Client: What surface does this nanobody cover on its target, a DUF7878 domain-containing protein from a Chloroflexota bacterium?

The target is: MISIDFRDARIDGRRPTERHEVLLRIVARLVVTDDGTELFAESEFPIVELAQHLWRWLRVGAVNNSGFTYKSMESEQEDLLWFARESDGWSIGSADRKIAAGVRLEEIRTASERFVDRVSVEIPGSLGVPVRDVIVGS

The starting nanobody is: QVQLVESGGGLVQSGDSLRLSCTASGRIFDLSAVGWYRQAPGKRRELVADIYNNGDTEYADSVKGRFTISRDNTKDTVYLQMNSLKPEDTAVYYCNAVRLPPFRRYWGKGTQVTVSS

Modelled complex:
Amino acid sequence: MISIDFRDARIDGRRPTERHEVLLRIVARLVVTDDGTELFAESEFPIVELAQHLWRWLRVGAVNNSGFTYKSMESEQEDLLWFARESDGWSIGSADRKIAAGVRLEEIRTASERFVDRVSVEIPGSLGVPVRDVIVGS
Amino acid sequence: QVQLVESGGGLVQSGDSLRLSCTASGRIFDLSAVGWYRQAPGKRRELVADIYNNGDTEYADSVKGRFTISRDNTKDTVYLQMNSLKPEDTAVYYCNAVRLPPFRRYWGKGTQVTVSS
């Protein structure tokens, strides 16, 4: 089963006070696993910004079976994480790297929901930075 | 657990108006987004309108200018005012809500809207 997780979350630099700082300065090691096997890891990943993008996709795109593309506002040339519908299921990738293929959309949806929930609970608890209104707001 | 109860559906003629209501069993301002989806026979469920906790709204292109979503926090109710109804609007209309945290999605049981020509 696919999991999207993070490790070692921290504030990168000064404590964020503005919305864009909360989105970008909370970084972690992003990890994608399948039944515990690590398929992808990326350090210093902006996990709050990712959570915001996944929240928006979960609201409508996942219901409509639409693909997902996350580009950071700091690097709009790079797809840091994407989900694409293909003939034999769904694929997960980062930039030009395909991380997994033939995945059921329901697995990706569940992994995304759990990720957003973890960020929403753990970041305020461990780092003292409120993130809920940043994730669900505009 | 949040329960969503729709009402206001029915059979109407082309050009008529209807107002749908969705009442939440808890406080509606605790929900991050509330909205309406519809599904016609043989078709995929599609977004009709959303209202977010901050008051922002979204509409499907096919209903813009005819439908209006609104929220009454004192009644824990979201409304969909549907004007200038067309036969193409015939569907089961479902209330949908999302909460965070924890992430939870809730669906109502749906209310039938039938628009005859």

Consultant: It covers a mostly helical patch where hydrophobic side chains lie among charged ones, including target W55, R59, R132 and V136. Numbering runs sequentially along each chain, not by an antibody scheme. Every structure and effect on binding here is computed rather than measured.

Client: What does D30L do? Binder D30, in CDR1, only grazes target R132.

Consultant: Computed binding is essentially unchanged, so the starting design remains the current lead. Leucine finds no steady partner, suggesting a peripheral position.

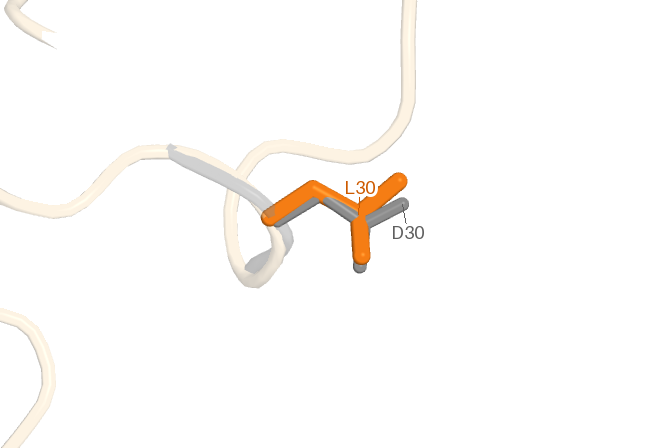
D30L, with the old side chain gray and the new orange; target residues, blue in close-ups, are too distant to appear. These views use one predicted model apiece and draw its polar contacts as dashes; the text goes by what most predictions agree on, which may be fewer bonds.

Client: And F103L, in CDR3? The phenylalanine rests against target W55, L58 and E113, and its backbone hydrogen-bonds to D117.

Consultant: That is computed to be unfavorable. Leucine keeps the other contacts but loses target L58, probably because it cannot span the patch as the ring does.

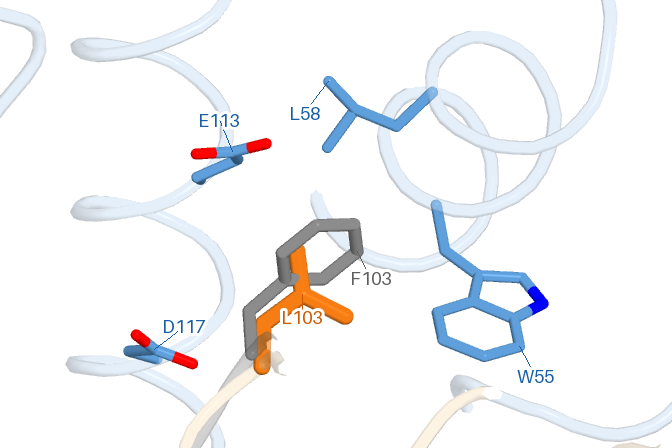
F103L beside target W55, L58, E113 and D117.

Client: What about N53I/P102T? Binder N53 in CDR2 brushes target R132, and binder P102 in CDR3 brushes target D117.

Consultant: The mutant is far less likely to bind, by the model. It has no reliable predicted placement, so contacts cannot explain the drop or assign it to either mutation.

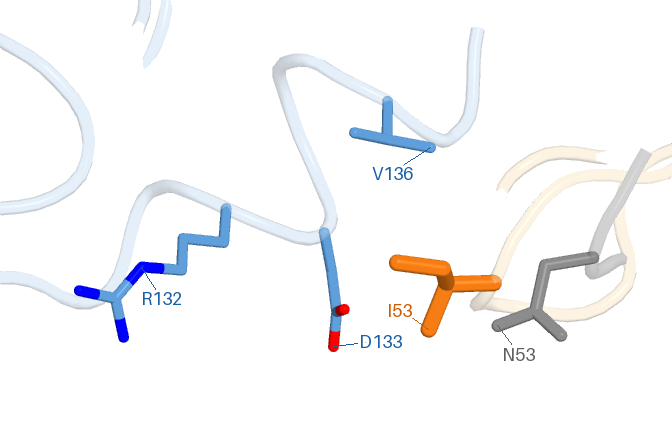
N53I with target R132, D133 and V136.

Client: R105Q changes a CDR3 arginine that hydrogen-bonds to the backbone of target L58 and R59, close to R59's positive charge. How does it fare?

Consultant: Computed binding goes up sharply, and this becomes the current lead. Glutamine keeps the bond to target L58 and lies against R59, while binder Y37 gains packing with target R59 and V60. The likely benefit is keeping a hydrogen bond while removing charge repulsion.

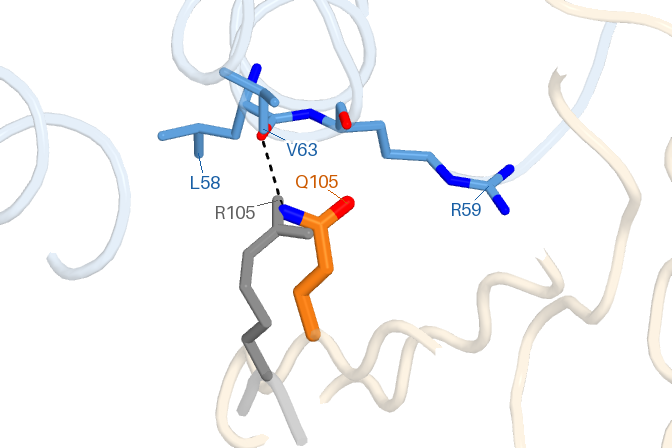
R105Q with target L58, R59 and V63.

Client: Now add S32D/V98A. Binder S32 in CDR1 touches target V136, and binder V98 in CDR3 touches target W55 and R59.

Consultant: The pair is superior by the score and is carried forward. Aspartate keeps target V136 and adds a salt bridge to R132, while alanine retains both of valine's partners. The new charge pair plausibly helps, though neither mutation is tested alone.

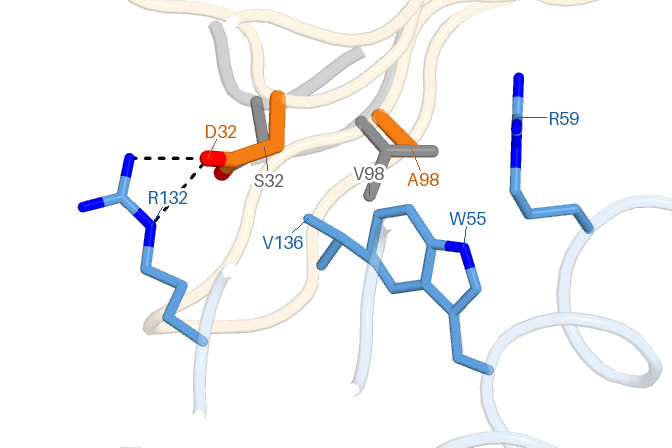
S32D/V98A with target W55, R59, R132 and V136.

Client: Does F29S matter? This CDR1 phenylalanine has no lasting target contact.

Consultant: It is computed to be neutral, and is not kept. Serine makes no lasting contact either, which probably explains the indifference.

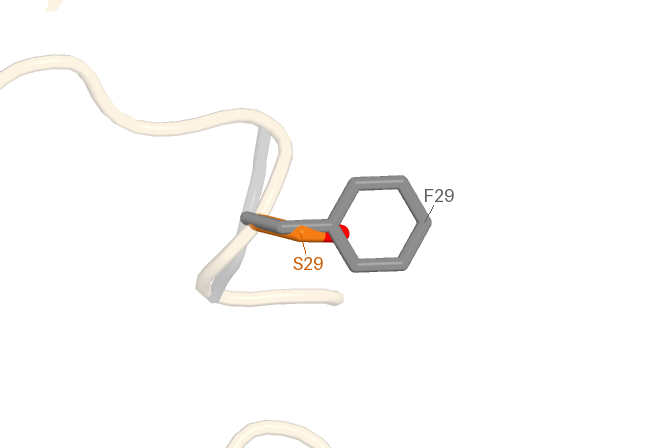
F29S, with no target residue near enough to draw.

Client: How about T57N/Q105R? Binder T57 in CDR2 has no steady partner, while binder Q105 engages target L58 and R59.

Consultant: Computed binding goes down steeply. The asparagine stays unengaged. The restored arginine forms a salt bridge with target E113 but sits near target R109. Repulsion is again a likely cost, consistent with R105Q alone, although T57N may contribute.

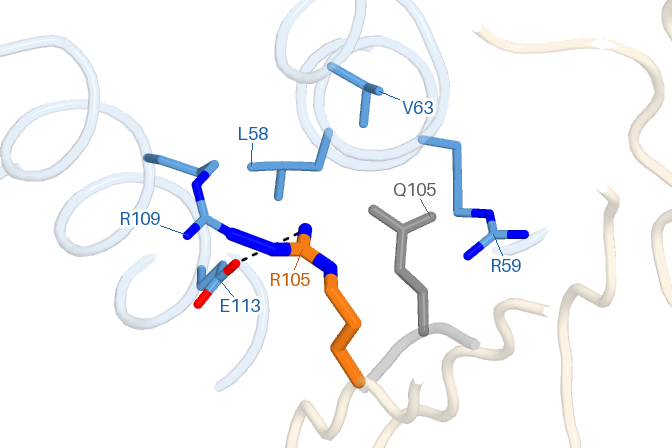
Q105R with target L58, R59, V63, R109 and E113.

Client: And D50K? That CDR2 aspartate forms a salt bridge with target R59.

Consultant: It is far inferior by the score. Lysine puts a positive charge beside target R59, presumably turning attraction into repulsion. The salt bridge from binder E58 to target R56 also disappears.

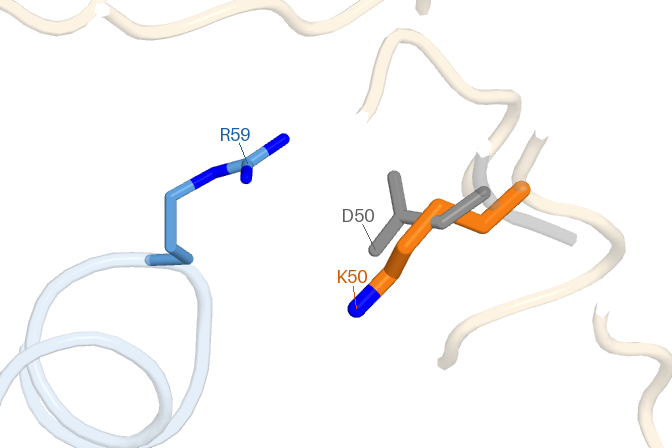
D50K beside target R59.

Client: What happens with A98Y/P101H in CDR3? The alanine contacts target W55 and R59, and the proline contacts target V121.

Consultant: This is computed to be strongly unfavorable. Tyrosine trades target R59 for V136, and histidine adds a hydrogen bond to target D117. However, binder L100 loses target W55 and V116, so the larger neighbors may displace it from its hydrophobic seat.

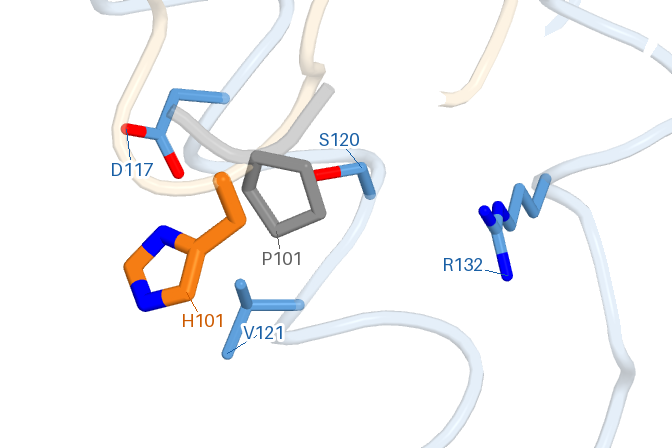
P101H with target D117, S120, V121 and R132.

Client: Consider Y52E/F103N. Binder Y52 in CDR2 covers target V136, G137 and S138, while binder F103 covers target W55, L58 and E113.

Consultant: By the model, binding becomes much less likely. Glutamate hardly reaches the tyrosine's partners, and asparagine loses target L58, as leucine did. Smaller polar groups seem poor substitutes for these rings, though their separate costs are unknown.

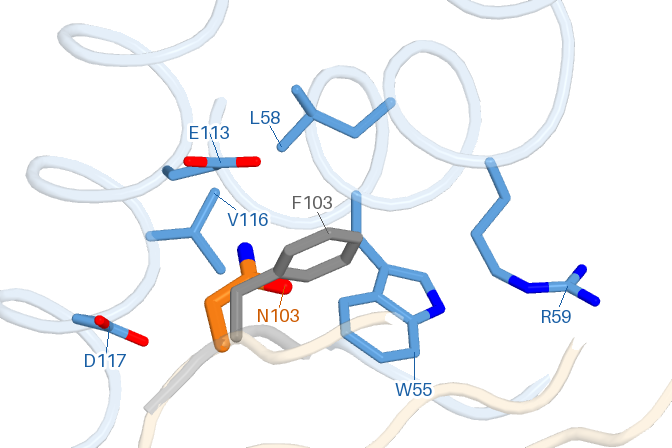
F103N with target W55, L58, R59, E113, V116 and D117.

Client: What of A33G/Q105G? Binder A33 in CDR1 skims target W55 and R59; the glutamine bonds to target L58's backbone and leans on R59.

Consultant: Computed binding falls a long way. Binder G33 still skims the same residues, but G105 has no steady contact. I infer that position 105 needs a side chain that reaches the target, although added flexibility from either glycine could also hurt.

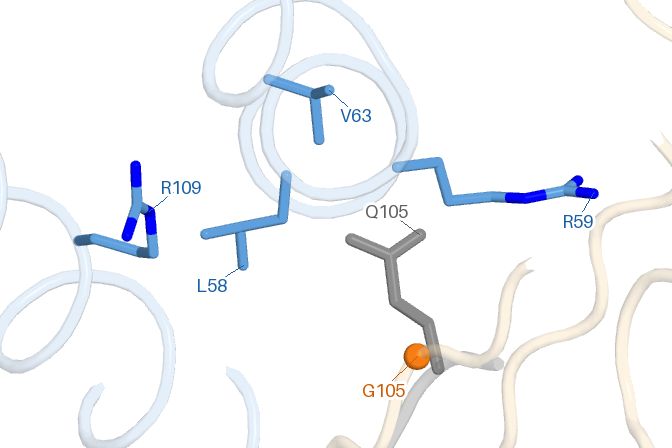
Q105G with target L58, R59, V63 and R109.

Client: And Y52N/P102Y? The tyrosine lies across target V136 to S138, and the proline just reaches target D117.

Consultant: The score rates this much inferior to the current lead. Binder Y102 makes a backbone hydrogen bond to target D117, but the asparagine only grazes target V136 and G137, and binder L100 loses target S120 and V136. Lost packing probably outweighs the new bond.

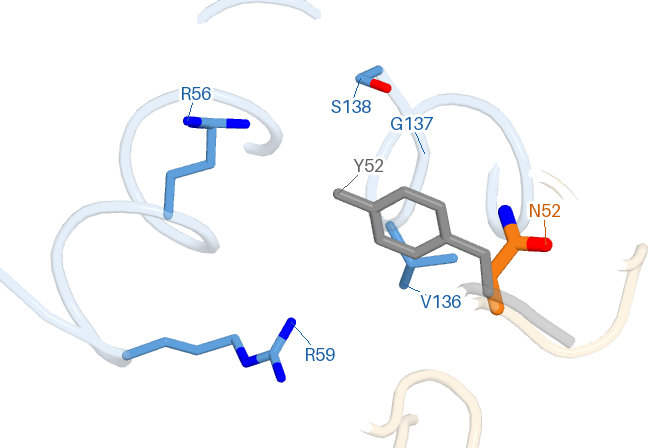
Y52N with target R56, R59, V136, G137 and S138.

Client: How does N96D/P102Y compare? Binder N96 in CDR3 hydrogen-bonds to target R59, and the proline again lightly touches target D117.

Consultant: It is computed to be highly unfavorable. Aspartate gains a salt bridge to target R59, and the tyrosine's backbone bonds to target D117. Yet binder Q105 shifts its hydrogen bond from target L58 to R59, and binder L100 and W107 lose target S120 and V63, respectively. Either mutation may unsettle the loop.

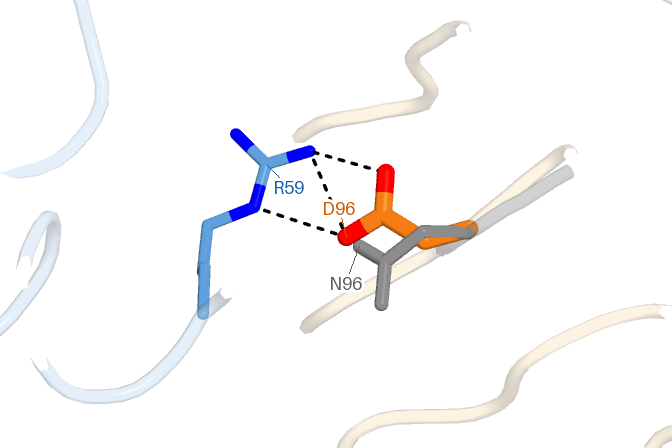
N96D beside target R59.

Client: What about N96V/R99M? The asparagine has that bond to target R59, and binder R99, also in CDR3, grazes target W55.

Consultant: Computed binding drops substantially. Valine's side chain cannot hydrogen-bond, methionine has no steady partner, and binder Q105 again loses its bond to target L58. Binder N96 may help organize this polar cluster, but neither replacement is tested alone.

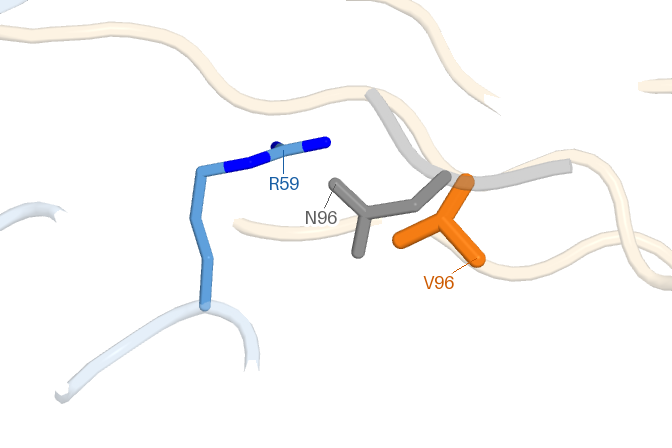
N96V beside target R59.

Client: Take E58W/F103W. Binder E58 in CDR2 pairs with target R56, and binder F103 sits against target W55, L58 and E113.

Consultant: The model makes this mutant far less likely to bind. Binder W58 touches target V60 but gives up the salt bridge, and binder W103 misses target L58 despite its size. Charge pairing and shape appear to matter more than bulk.

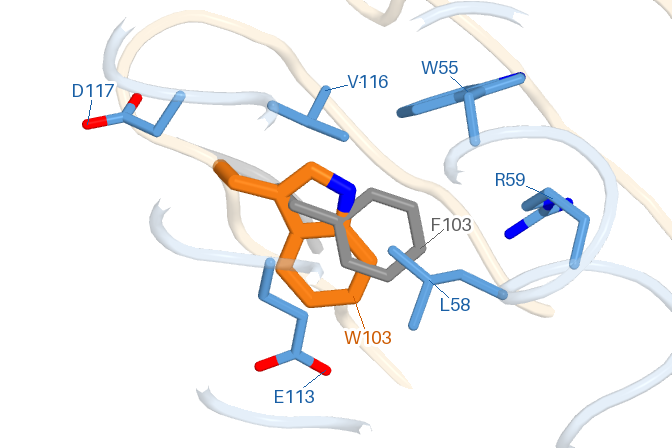
F103W with target W55, L58, R59, E113, V116 and D117.

Client: And G35L/P101K? Binder G35 in CDR1 scarcely meets target R59, and the proline rests on target V121.

Consultant: It is greatly inferior by the score. Leucine now presses against target R59, and lysine keeps target V121. Binder Y37, R44 and Y52 lose contacts with target V60, S66 and V136, respectively. Added bulk might shift the binder, but the contacts identify no clear culprit.

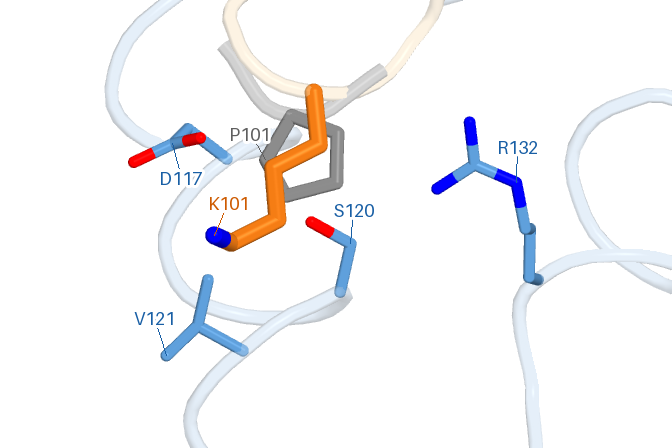
P101K with target D117, S120, V121 and R132.

Client: What does L31F/L100I do? Binder L31 in CDR1 has no steady contact. Binder L100 in CDR3 nestles among target W55, V116, D117, S120, I135 and V136, with a backbone hydrogen bond to R132.

Consultant: Computed binding goes up, making this the current lead. Phenylalanine remains unengaged. Isoleucine keeps the hydrophobic partners and backbone bond but releases target D117 and S120, while binder P101 picks up target D117. Its branching may suit the site better, although a contribution from L31F cannot be excluded.

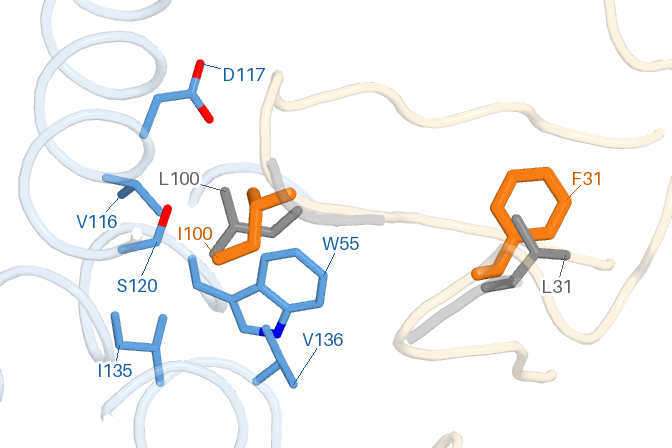
L31F/L100I with target W55, V116, D117, S120, I135 and V136.

Client: Which design is best overall?

Consultant: The one carrying L31F/S32D/V98A/L100I/R105Q. It is far superior to the start by the score, and its interface is confidently predicted.

Its sequence is: QVQLVESGGGLVQSGDSLRLSCTASGRIFDFDAVGWYRQAPGKRRELVADIYNNGDTEYADSVKGRFTISRDNTKDTVYLQMNSLKPEDTAVYYCNAARIPPFRQYWGKGTQVTVSS

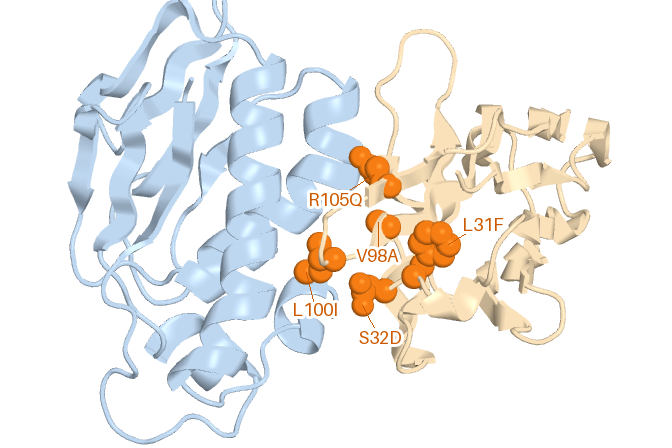
The final complex, with the target pale blue, the binder pale orange and side chains that differ from the start as orange spheres.

Client: So what does this target want from a binder?

Consultant: The predictions favor acidic side chains facing its arginines: binder D32, D50 and E58 opposite target R132, R59 and R56, respectively. Around target R59 they also favor neutral amides at binder 96 and 105, with the clearest evidence for Q105.

For packing, they favor binder I100 among target W55, V116, I135 and V136, with a small residue at binder 98 and prolines at 101 and 102. Binder F103 reaches target L58, and binder Y52 covers target V136 to S138. Framework residues Y37, R44, R45 and W107 extend the binder's footprint along target R59 to S66.

They disfavor positive charge at binder 50 or 105, replacing the rings at 52 or 103, and crowding the neighbors of 100, though many of these preferences rest on paired mutations. In these predictions, a new polar contact is a poor trade when established packing is lost with it.